# Side-chain changes in a minibinder against a Pseudonocardia L,D-transpeptidase family protein

The target is an L,D-transpeptidase family protein from Pseudonocardia.

Target sequence: MVGPPRAFPLAVLAVAVLGTGNAHAQPAPPTPALIAGTPCATGYKACVSLGDQRAWLTDGAKVVSGPIDVISGGPGQETPSGNFAVEWKNKDHKSGEHKTPEGLPSPMPFAVFFAAGGIAFHEGTMDRPSAGCVRLPRAEAEKYFNILQVGDKVQVIGG

Starting binder sequence: GSKVRLNLNPDSDIPFLLDAEEWDAERDENGIFVLRVRTTDGEEHEMEFTERHFRLVAEASGDPDLIAAADRLA

Predicted complex (target, then binder):
Amino acid sequence: MVGPPRAFPLAVLAVAVLGTGNAHAQPAPPTPALIAGTPCATGYKACVSLGDQRAWLTDGAKVVSGPIDVISGGPGQETPSGNFAVEWKNKDHKSGEHKTPEGLPSPMPFAVFFAAGGIAFHEGTMDRPSAGCVRLPRAEAEKYFNILQVGDKVQVIGG
Amino acid sequence: GSKVRLNLNPDSDIPFLLDAEEWDAERDENGIFVLRVRTTDGEEHEMEFTERHFRLVAEASGDPDLIAAADRLA
């Protein structure tokens, strides 16, 4: 029986694969350079390691503070990993979701929000997992609040 | 501006509500949006936002004066 029209339609399809030339010509993306002493790429002003439960502040190229111990989200409420930016800051933030033992909104002092779902750096207890935020001791939370600016990049490395 | 209920976490299932009695918004020399609020219970807040997040807050509020501020300061 007739072979398929090996006709110019198939040859045209072969020519339509010209997009493959662009794929072959493109160099592999460069491996991100890491900030020495951290697991984070250059350009990230805050770096969190969920696996190590540590964080650093950087100037985008070098560590300027840390590592410090942090407490992140627990099972089922894990802190998201990825690449983020500071979206907003509220020095005296209070959570409507989490309550004190007295039933009042839980304080989130020095809150620096960087991920959807209300995920922030803030001061808080260091003795149990959070609901997703990255808790810091007070001195460090105040430092993070004062140093990180809206728009600064935040990288969270998974465990 | 005047009386508005703000949700400062409009892209979250966990809202943060603030009942503003008065508010004032500006954009500083670095392009950061600054919102100052006096709440109905008398607390004063100063918050900093990206343009993107300020607009999300403004649009979620439904307040035409706050939306106009977002447009004016953009």
């Amino acid at each position: 029986m007739v072979g398929p029209p090996r006709a110019f339609p198939l040859a045209v399809l072969a020519v339509a694969v010209l997009g493959t030339g662009n794929a072959h010509a493109q160099p592999a993306p460069p491996t991100p350079a890491l900030i020495a002493g951290t697991p984070c790429a250059t350009g990230y002003k805050a770096c969190v390691s969920l696996g190590d439960q540590r964080a650093w502040l950087t100037d985008g190229a070098k560590v300027v503070s840390g590592p410090i111990d942090v407490i992140s989200g627990g099972p089922g409420q894990e802190t998201p990993s990825g690449n983020f930016a500071v979206e907003w800051k509220n020095k005296d933030h209070k959570s409507g979701e989490h309550k004190t033992p007295e039933g009042l909104p839980s304080p989130m002092p020095f809150a620096v929000f960087f991920a959807a779902g209300g995920i922030a750096f803030h001061e808080g207890t260091m003795d149990r997992p959070s609901a997703g935020c990255v808790r810091l001791p007070r001195a460090e939370a105040e430092k993070y609040f004062n140093i990180l600016q809206v728009g600064d990049k935040v990288q969270v490395i998974g465990g | 501006g005047s009386k508005v209920r703000l949700n400062l976490n409009p892209d979250s299932d966990i809202p943060f509500l603030l009942d503003a009695e008065e508010w004032d918004a500006e954009r500083d020399e670095n392009g950061i949006f600054v919102l100052r609020v006096r709440t109905t219970d008398g607390e004063e807040h100063e918050m900093e936002f990206t343009e993107r997040h300020f607009r999300l807050v403004a649009e979620a509020s439904g307040d035409p004066d706050l939306i106009a501020a977002a447009d004016r300061l953009a």

All structures and outcomes described here are model predictions, and none has been checked by experiment.

## The target's H93 loop and V150

Round 1 makes F16Q and E44S in the starting binder, and predicted binding is improved. F16, in a binder loop, rests against target H93. Glutamine keeps that contact and adds hydrogen bonds to H93 and the backbone of target G96, which suggests that this loop suits a polar partner. Binder position 44, on strand 4, has no lasting target contact before or after. The pose also shifts and binder H45 gains a hydrogen bond to target N90, so the gain cannot be assigned to one change. This design becomes the incumbent, the best so far and the basis for further changes.

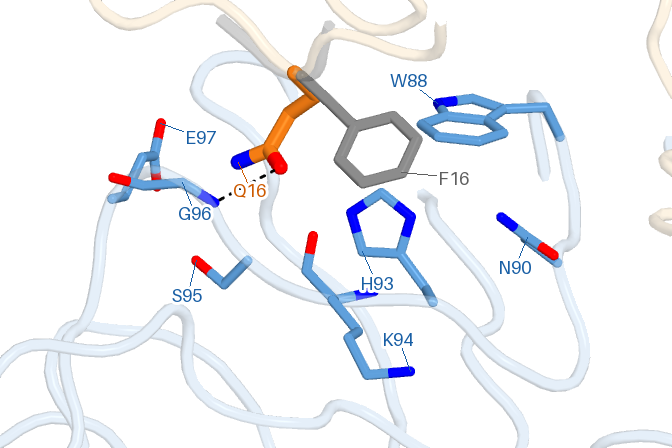
F16Q beside target H93, S95 and G96, with the old side chain in gray, the new one in orange and target residues in blue. Throughout, dashed lines are the polar contacts of just the one model drawn; the text follows the consensus of the predictions, so the two can differ.

Round 2 pairs I32L with T50S, for a predicted loss. In the incumbent, binder I32 on strand 3 lies against target V150. Binder T50, in the loop after strand 4, touches both V150 and target E87 and forms a backbone hydrogen bond with the latter. The variant cannot be placed reliably on the target. Both changes remove branching next to the backbone, which may loosen the fit around V150.

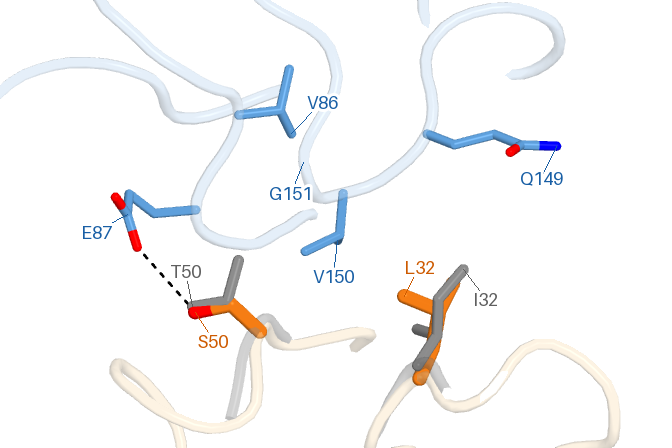
T50S and I32L with target E87 and V150.

With I32Y and R52N in round 3, predicted affinity is much lower. Tyrosine puts a large ring where binder I32 meets target V150. Asparagine removes the charge of R52, on the binder's helix 1, although that arginine only grazes target E87 in the incumbent. No dependable model of the complex emerges. Crowding at V150 is plausible, but the changes are not separated.

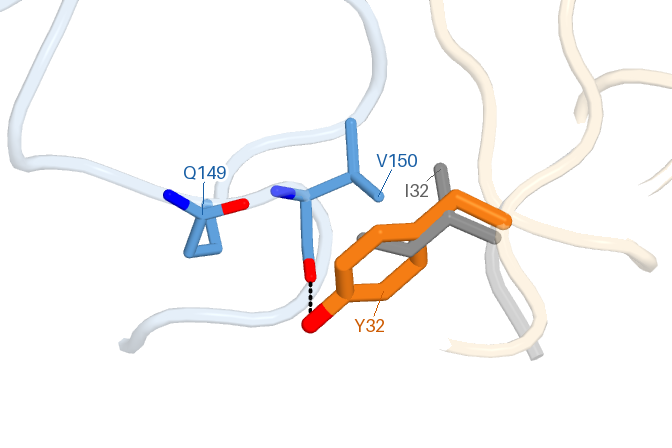
I32Y beside target Q149 and V150.

## Around the target's E87 and W88

Round 4 introduces D11F and E43Y and gives a large predicted loss. Binder D11 is a loop residue near the like charge of target E87, and binder E43, on strand 4, just reaches target K94. Removing an acid from beside E87 might be expected to help, but the changes also trade two charged residues for bulky aromatics. The binder's placement becomes uncertain, and the old contacts do not explain the size of the loss.

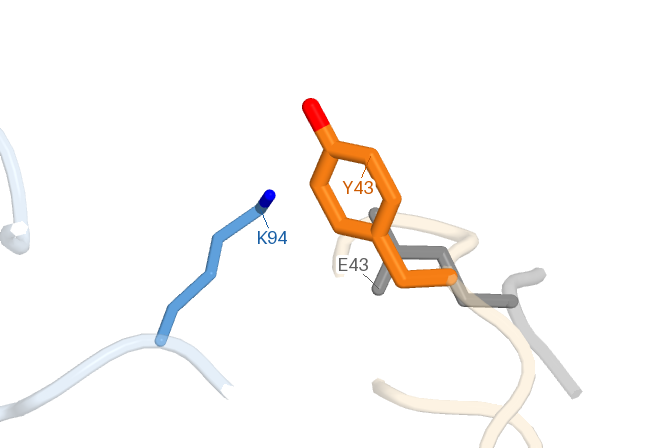
E43Y near target K94.

In round 5, F49N and R52H leave predicted binding reduced. Binder F49, on strand 4, packs against target W88. Asparagine still touches that tryptophan, and binder M47 now reaches it too, but a small amide is probably a poor substitute for a broad nonpolar surface. Histidine at binder position 52 gives up the arginine's marginal contact with target E87.

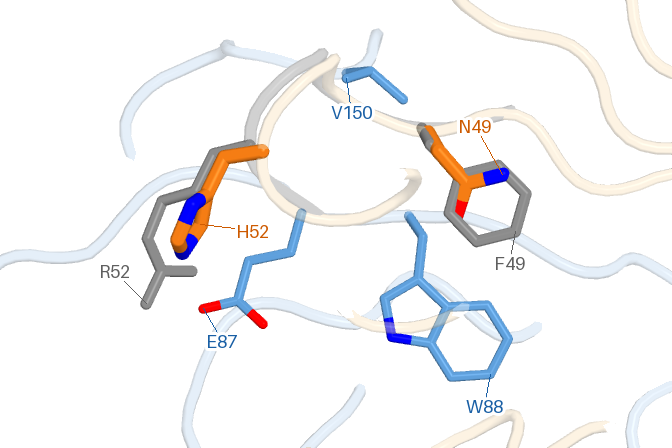
F49N and R52H with target E87, W88 and V150.

Round 6 tests L8H alone, and the predicted loss is large. Binder L8 extends from a loop onto target W88, and with histidine there the binder has no well-defined position on the target. The likely reason is that this contact relies on leucine's shape and nonpolar character, neither of which a flat, polar imidazole supplies.

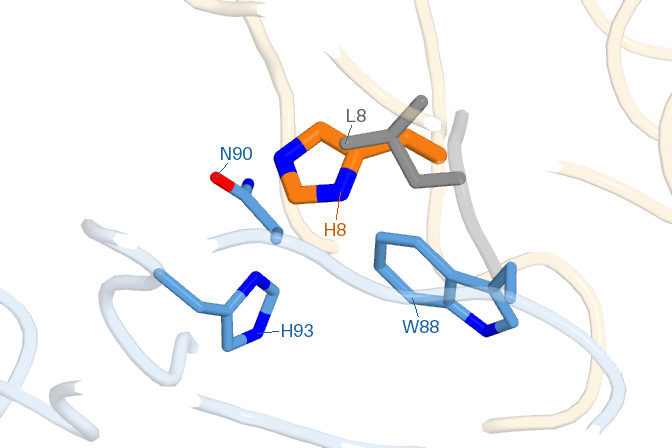
L8H among target W88, N90 and H93.

F49W and R52Y follow in round 7, and predicted affinity is far lower. Tryptophan enlarges the binder ring that meets target W88, while tyrosine replaces the arginine at the edge of target E87. No trustworthy arrangement is found for the complex. The space beside W88 may be too small for a second indole, although the tyrosine could also contribute.

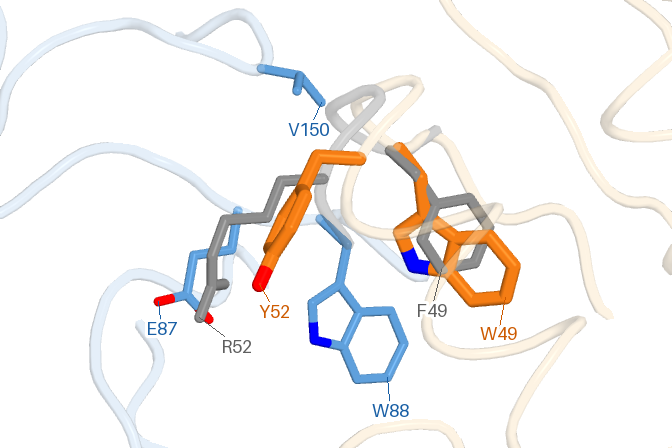
F49W and R52Y with target E87, W88 and V150.

Round 8 makes the single change R52K, with predicted binding essentially unchanged. Lysine keeps the positive charge but makes no persistent target contact, whereas arginine brushes target E87. That weak contact appears dispensable in this incumbent, which hints that the losses in rounds 3, 5 and 7 owe more to the accompanying changes. The incumbent retains R52.

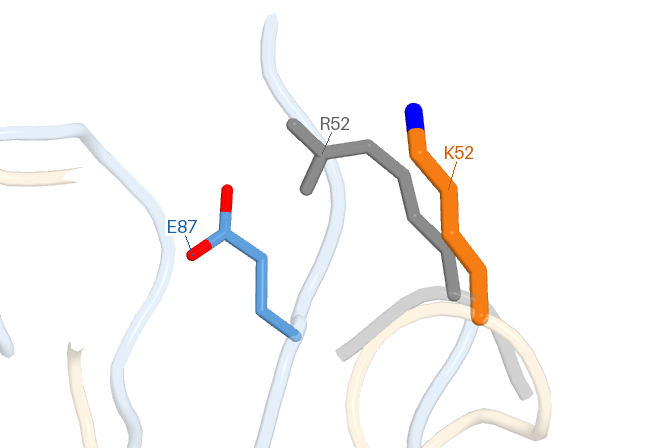
R52K near target E87.

For L8F with D11E in round 9, predicted affinity is lower. Phenylalanine at binder position 8 still lies against target W88. Glutamate at position 11 has no stable target contact, so the close approach of like charges at target E87 disappears. The contacts offer no clear cause for the loss, though the rigid ring may fit W88 less well than leucine does.

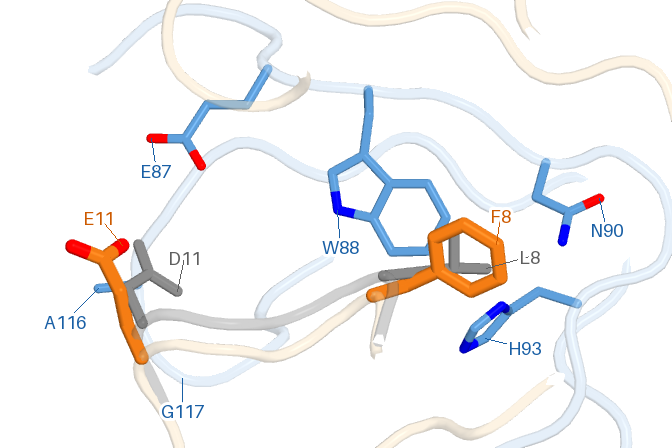
L8F and D11E with target E87, W88, A116 and G117.

Round 10 applies D11F by itself, and predicted binding is sharply reduced. The binder's aspartate near target E87 is gone, but so is any reliable placement of the binder. This change is therefore enough to produce a loss like that of round 4, leaving the effect of E43Y unknown. A large, wholly nonpolar ring may disturb this binder loop by more than the relief of charge repulsion can repay.

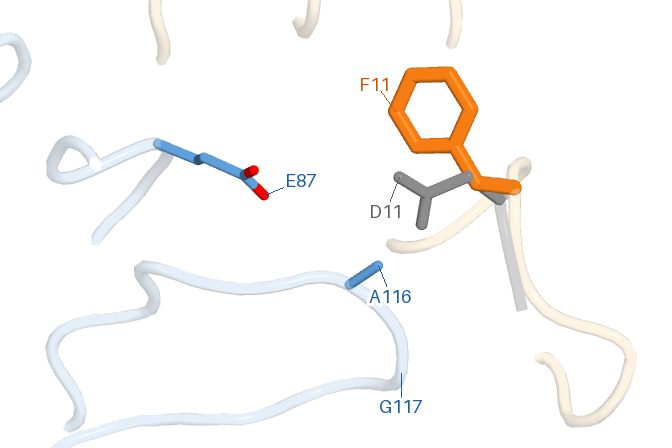
D11F with target E87, A116 and G117.

## The target's W88–N90 strand and the adjoining loop

The change in round 11 is M47S, which brings a large predicted loss. Binder M47, on strand 4, packs against target N90, and the serine variant yields no convincing model of the complex. Although N90 is polar, a small hydroxyl-bearing partner does not serve here. Methionine's long, flexible chain probably fills space between the two proteins that serine leaves empty.

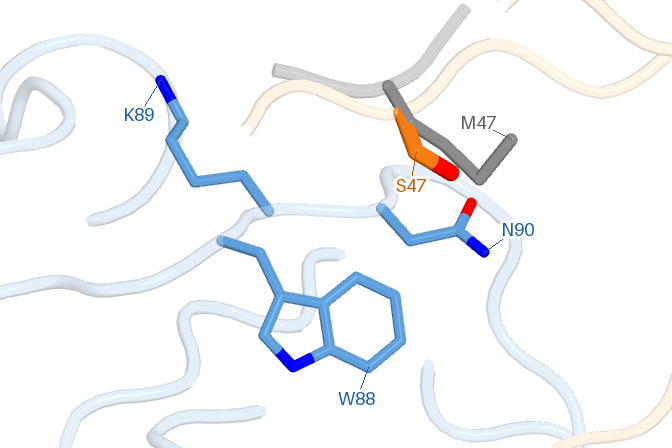
M47S opposite target W88, K89 and N90.

Round 12 combines P15V and F49Y, and predicted affinity is much lower. Binder P15 has no regular contact with the target, but proline may hold the shape of the loop that carries Q16. Tyrosine adds a hydroxyl to the binder ring lying on target W88, possibly where there is no room or partner for it. The modelled placement is too uncertain to distinguish these explanations.

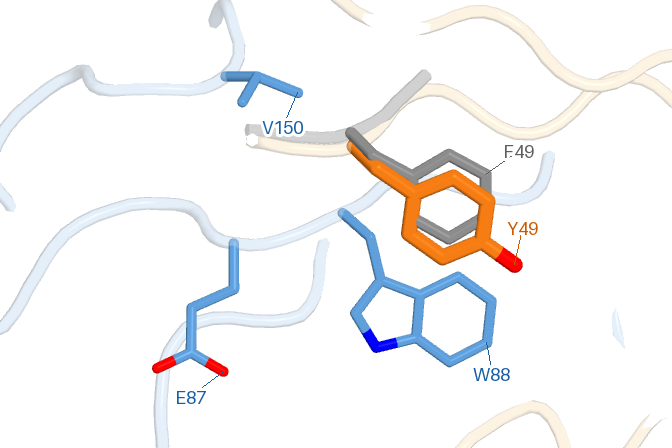
F49Y with target E87, W88 and V150.

Q16H and H53W, in round 13, give a predicted loss. Histidine at binder position 16 keeps the packing and hydrogen bond with target H93 and also touches target S95, but loses the bond to the backbone of target G96. On the binder's helix 1, tryptophan covers target E87 and W88 as H53 does, without the hydrogen bond to W88. Elsewhere, binder T50 stops packing on E87 and binder M47 reaches W88. Each change gives up a hydrogen bond, so either could account for the result.

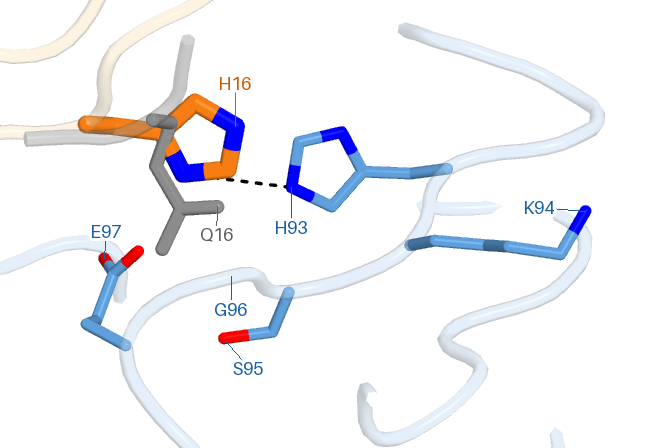
Q16H beside target H93, S95 and G96.

Round 14 makes Q16D, and the predicted gain is large. Aspartate preserves the binder's packing on target H93 and its hydrogen bonds to H93 and the G96 backbone, and adds contact with target S95. A short carboxylate is a strong hydrogen-bond acceptor and may draw the two loops into a closer fit.

The rest of the binder loop adjusts as well. L8 reaches target H93, N9 hydrogen-bonds to target W88, and D11 leaves the like charge of target E87 to settle against target A116. On strand 4, binder H45 loses its bond to target N90 and its packing on target D92. The gain belongs to this one change, though it may act partly through these rearrangements. The design becomes the incumbent.

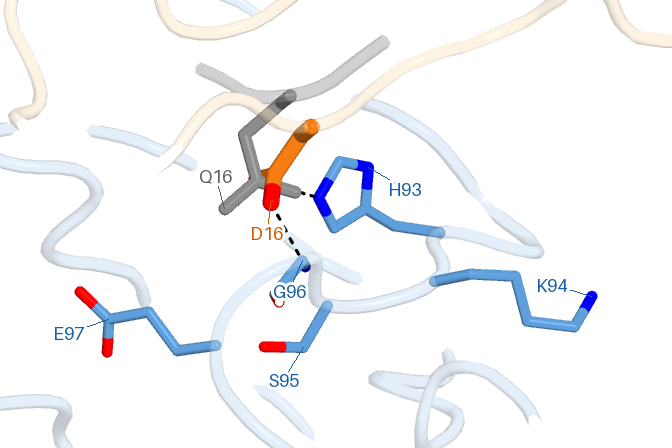
Q16D beside target H93, S95, G96 and E97.

In round 15, D11N and F49G leave predicted binding greatly reduced. Asparagine at binder position 11 no longer rests on target A116 and only skims target G117. Glycine removes the ring at binder position 49, leaving faint contact with target E87, W88 and V150. Binder M47 reaches W88, but binder N9 loses its hydrogen bond to that residue, and binder T50 loses some of its bonding to E87. The gap beside W88 is the likelier cause, although it is not tested alone.

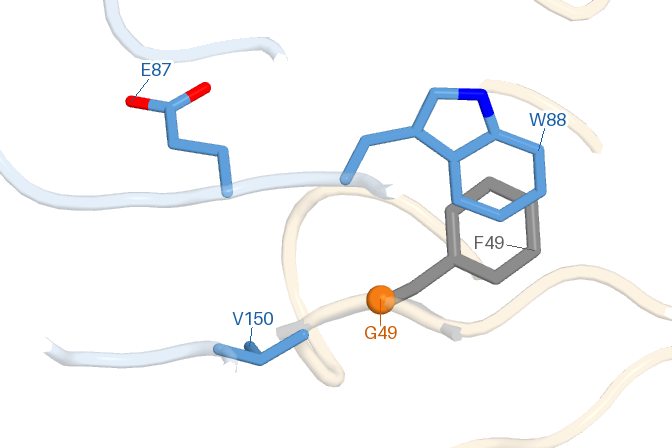
F49G with target E87, W88 and V150.

Round 16 introduces A20V and H45Q, and predicted affinity is higher. Binder position 20, on strand 2, stays clear of the target with either residue. On strand 4, H45 is only loosely in touch with target N90 and D92, whereas glutamine hydrogen-bonds to N90, a natural pairing of two amides. Binder N9 and S12 also gain hydrogen bonds to target E97. In exchange, N9 releases target W88, and binder L8 and I14 come away from target H93 and G96, respectively. The new bonds plausibly explain the gain, but valine may contribute through the binder's own fold. Both changes enter the incumbent.

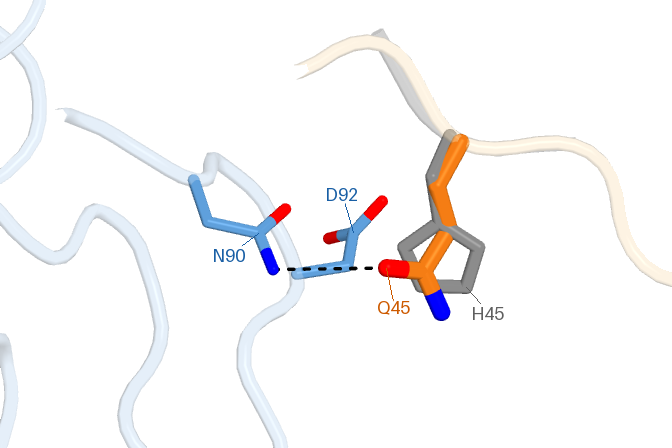
H45Q with target N90 and D92.

With E48I in round 17, predicted binding is about the same. Binder E48, on strand 4, forms both a backbone hydrogen bond and a salt bridge with target K89. Isoleucine keeps the backbone bond and exchanges the salt bridge for packing on target V150, while binder M47 gains contact with target W88. The added nonpolar contact may offset the lost charge pair. E48 stays in the incumbent.

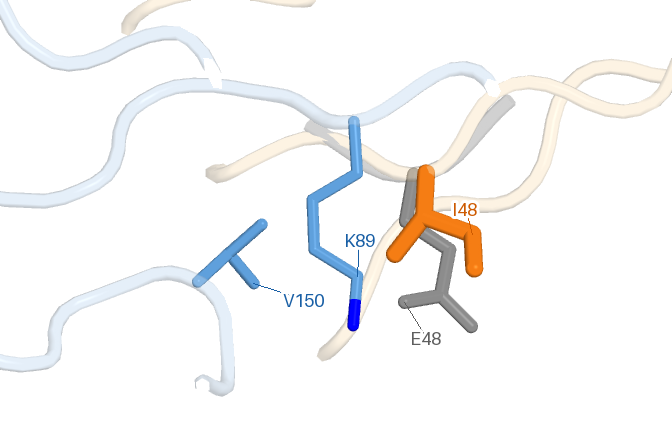
E48I with target K89 and V150.

Round 18 brings together I14L and M47H, with a large predicted loss. Binder I14, a loop residue, lies against target E97, whereas leucine only grazes target H98. Histidine at binder position 47 gives up the packing on target N90 and scarcely reaches target K89. Binder N9 and D16 now touch target W88, and D16 bonds to N90, but the hydrogen bonds from binder N9 and S12 to E97 and from binder Q45 to N90 are lost. The result echoes M47S, although I14L may share responsibility.

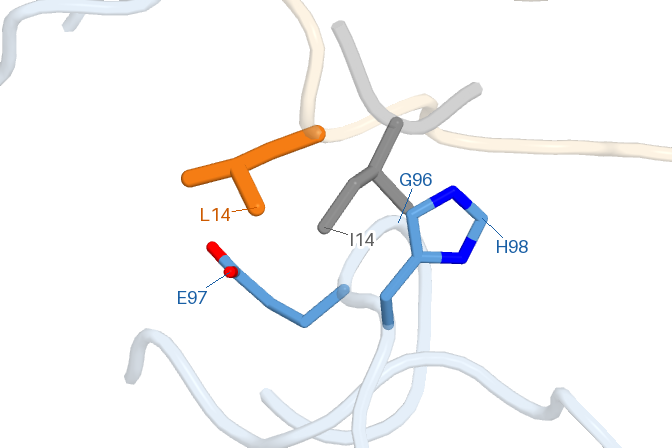
I14L with target G96, E97 and H98, with the old binder laid onto the new pose.

D11H and F49M are made in round 19, and predicted affinity is little changed. Histidine at binder position 11 keeps the contact with target A116. Methionine at binder position 49 keeps the contact with target W88, which binder M47 now shares. At target E87, the incumbent's salt bridge from R52 and some of its hydrogen bonding from T50 are lost. A flexible nonpolar chain can apparently stand in for phenylalanine, and position 11 need not be acidic, at least in this combination. Neither change is carried forward.

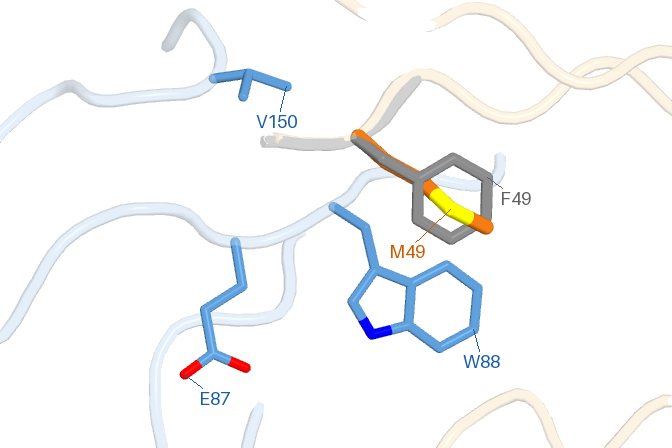
F49M with target E87, W88 and V150.

## The interface as a whole

The best design overall is the incumbent from round 16, which differs from the start by F16D, A20V, E44S and H45Q. Its interface is modelled with confidence, and its predicted affinity is much higher than that of the starting binder.

Final binder sequence: GSKVRLNLNPDSDIPDLLDVEEWDAERDENGIFVLRVRTTDGESQEMEFTERHFRLVAEASGDPDLIAAADRLA

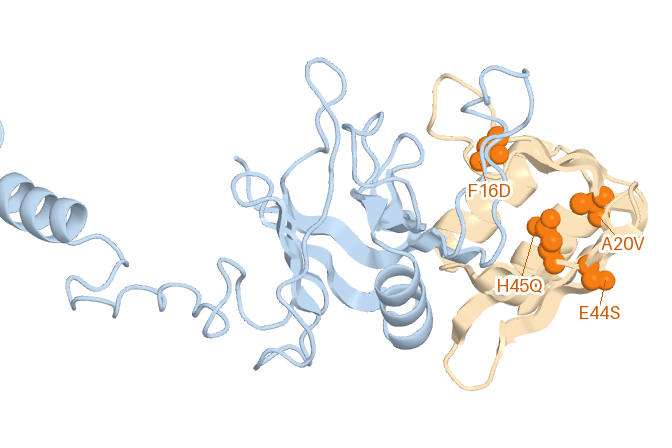
The whole final complex, with the target in pale blue, the binder in pale orange and the side chains that differ from the start as orange spheres.

The predictions favor closely fitted nonpolar side chains along the target's W88–N90 strand: leucine at binder position 8 and phenylalanine or perhaps methionine at 49 against W88, and methionine at 47 against N90. Binder strand 4 and the residue after it pair with the target backbone through positions 48 and 50, and position 48 accepts either glutamate or isoleucine. Binder I32 and T50 against target V150, and H53 with its hydrogen bond to target W88, are best retained, though each is changed only as part of a pair.

Toward the target's H93–E97 loop, the predictions favor small polar groups. Aspartate at binder position 16, bonding to target H93 and the G96 backbone, is the clearest single gain, despite lying near the like charge of target E97. In the best design, binder N9 and S12 bond to E97, and glutamine at binder position 45 bonds to target N90. Position 52 tolerates lysine as well as arginine.

The predictions weigh most clearly against histidine at binder position 8, phenylalanine at 11 and serine at 47. Paired changes also argue against tyrosine at 32 and against glycine, asparagine or a ring larger than phenylalanine at 49.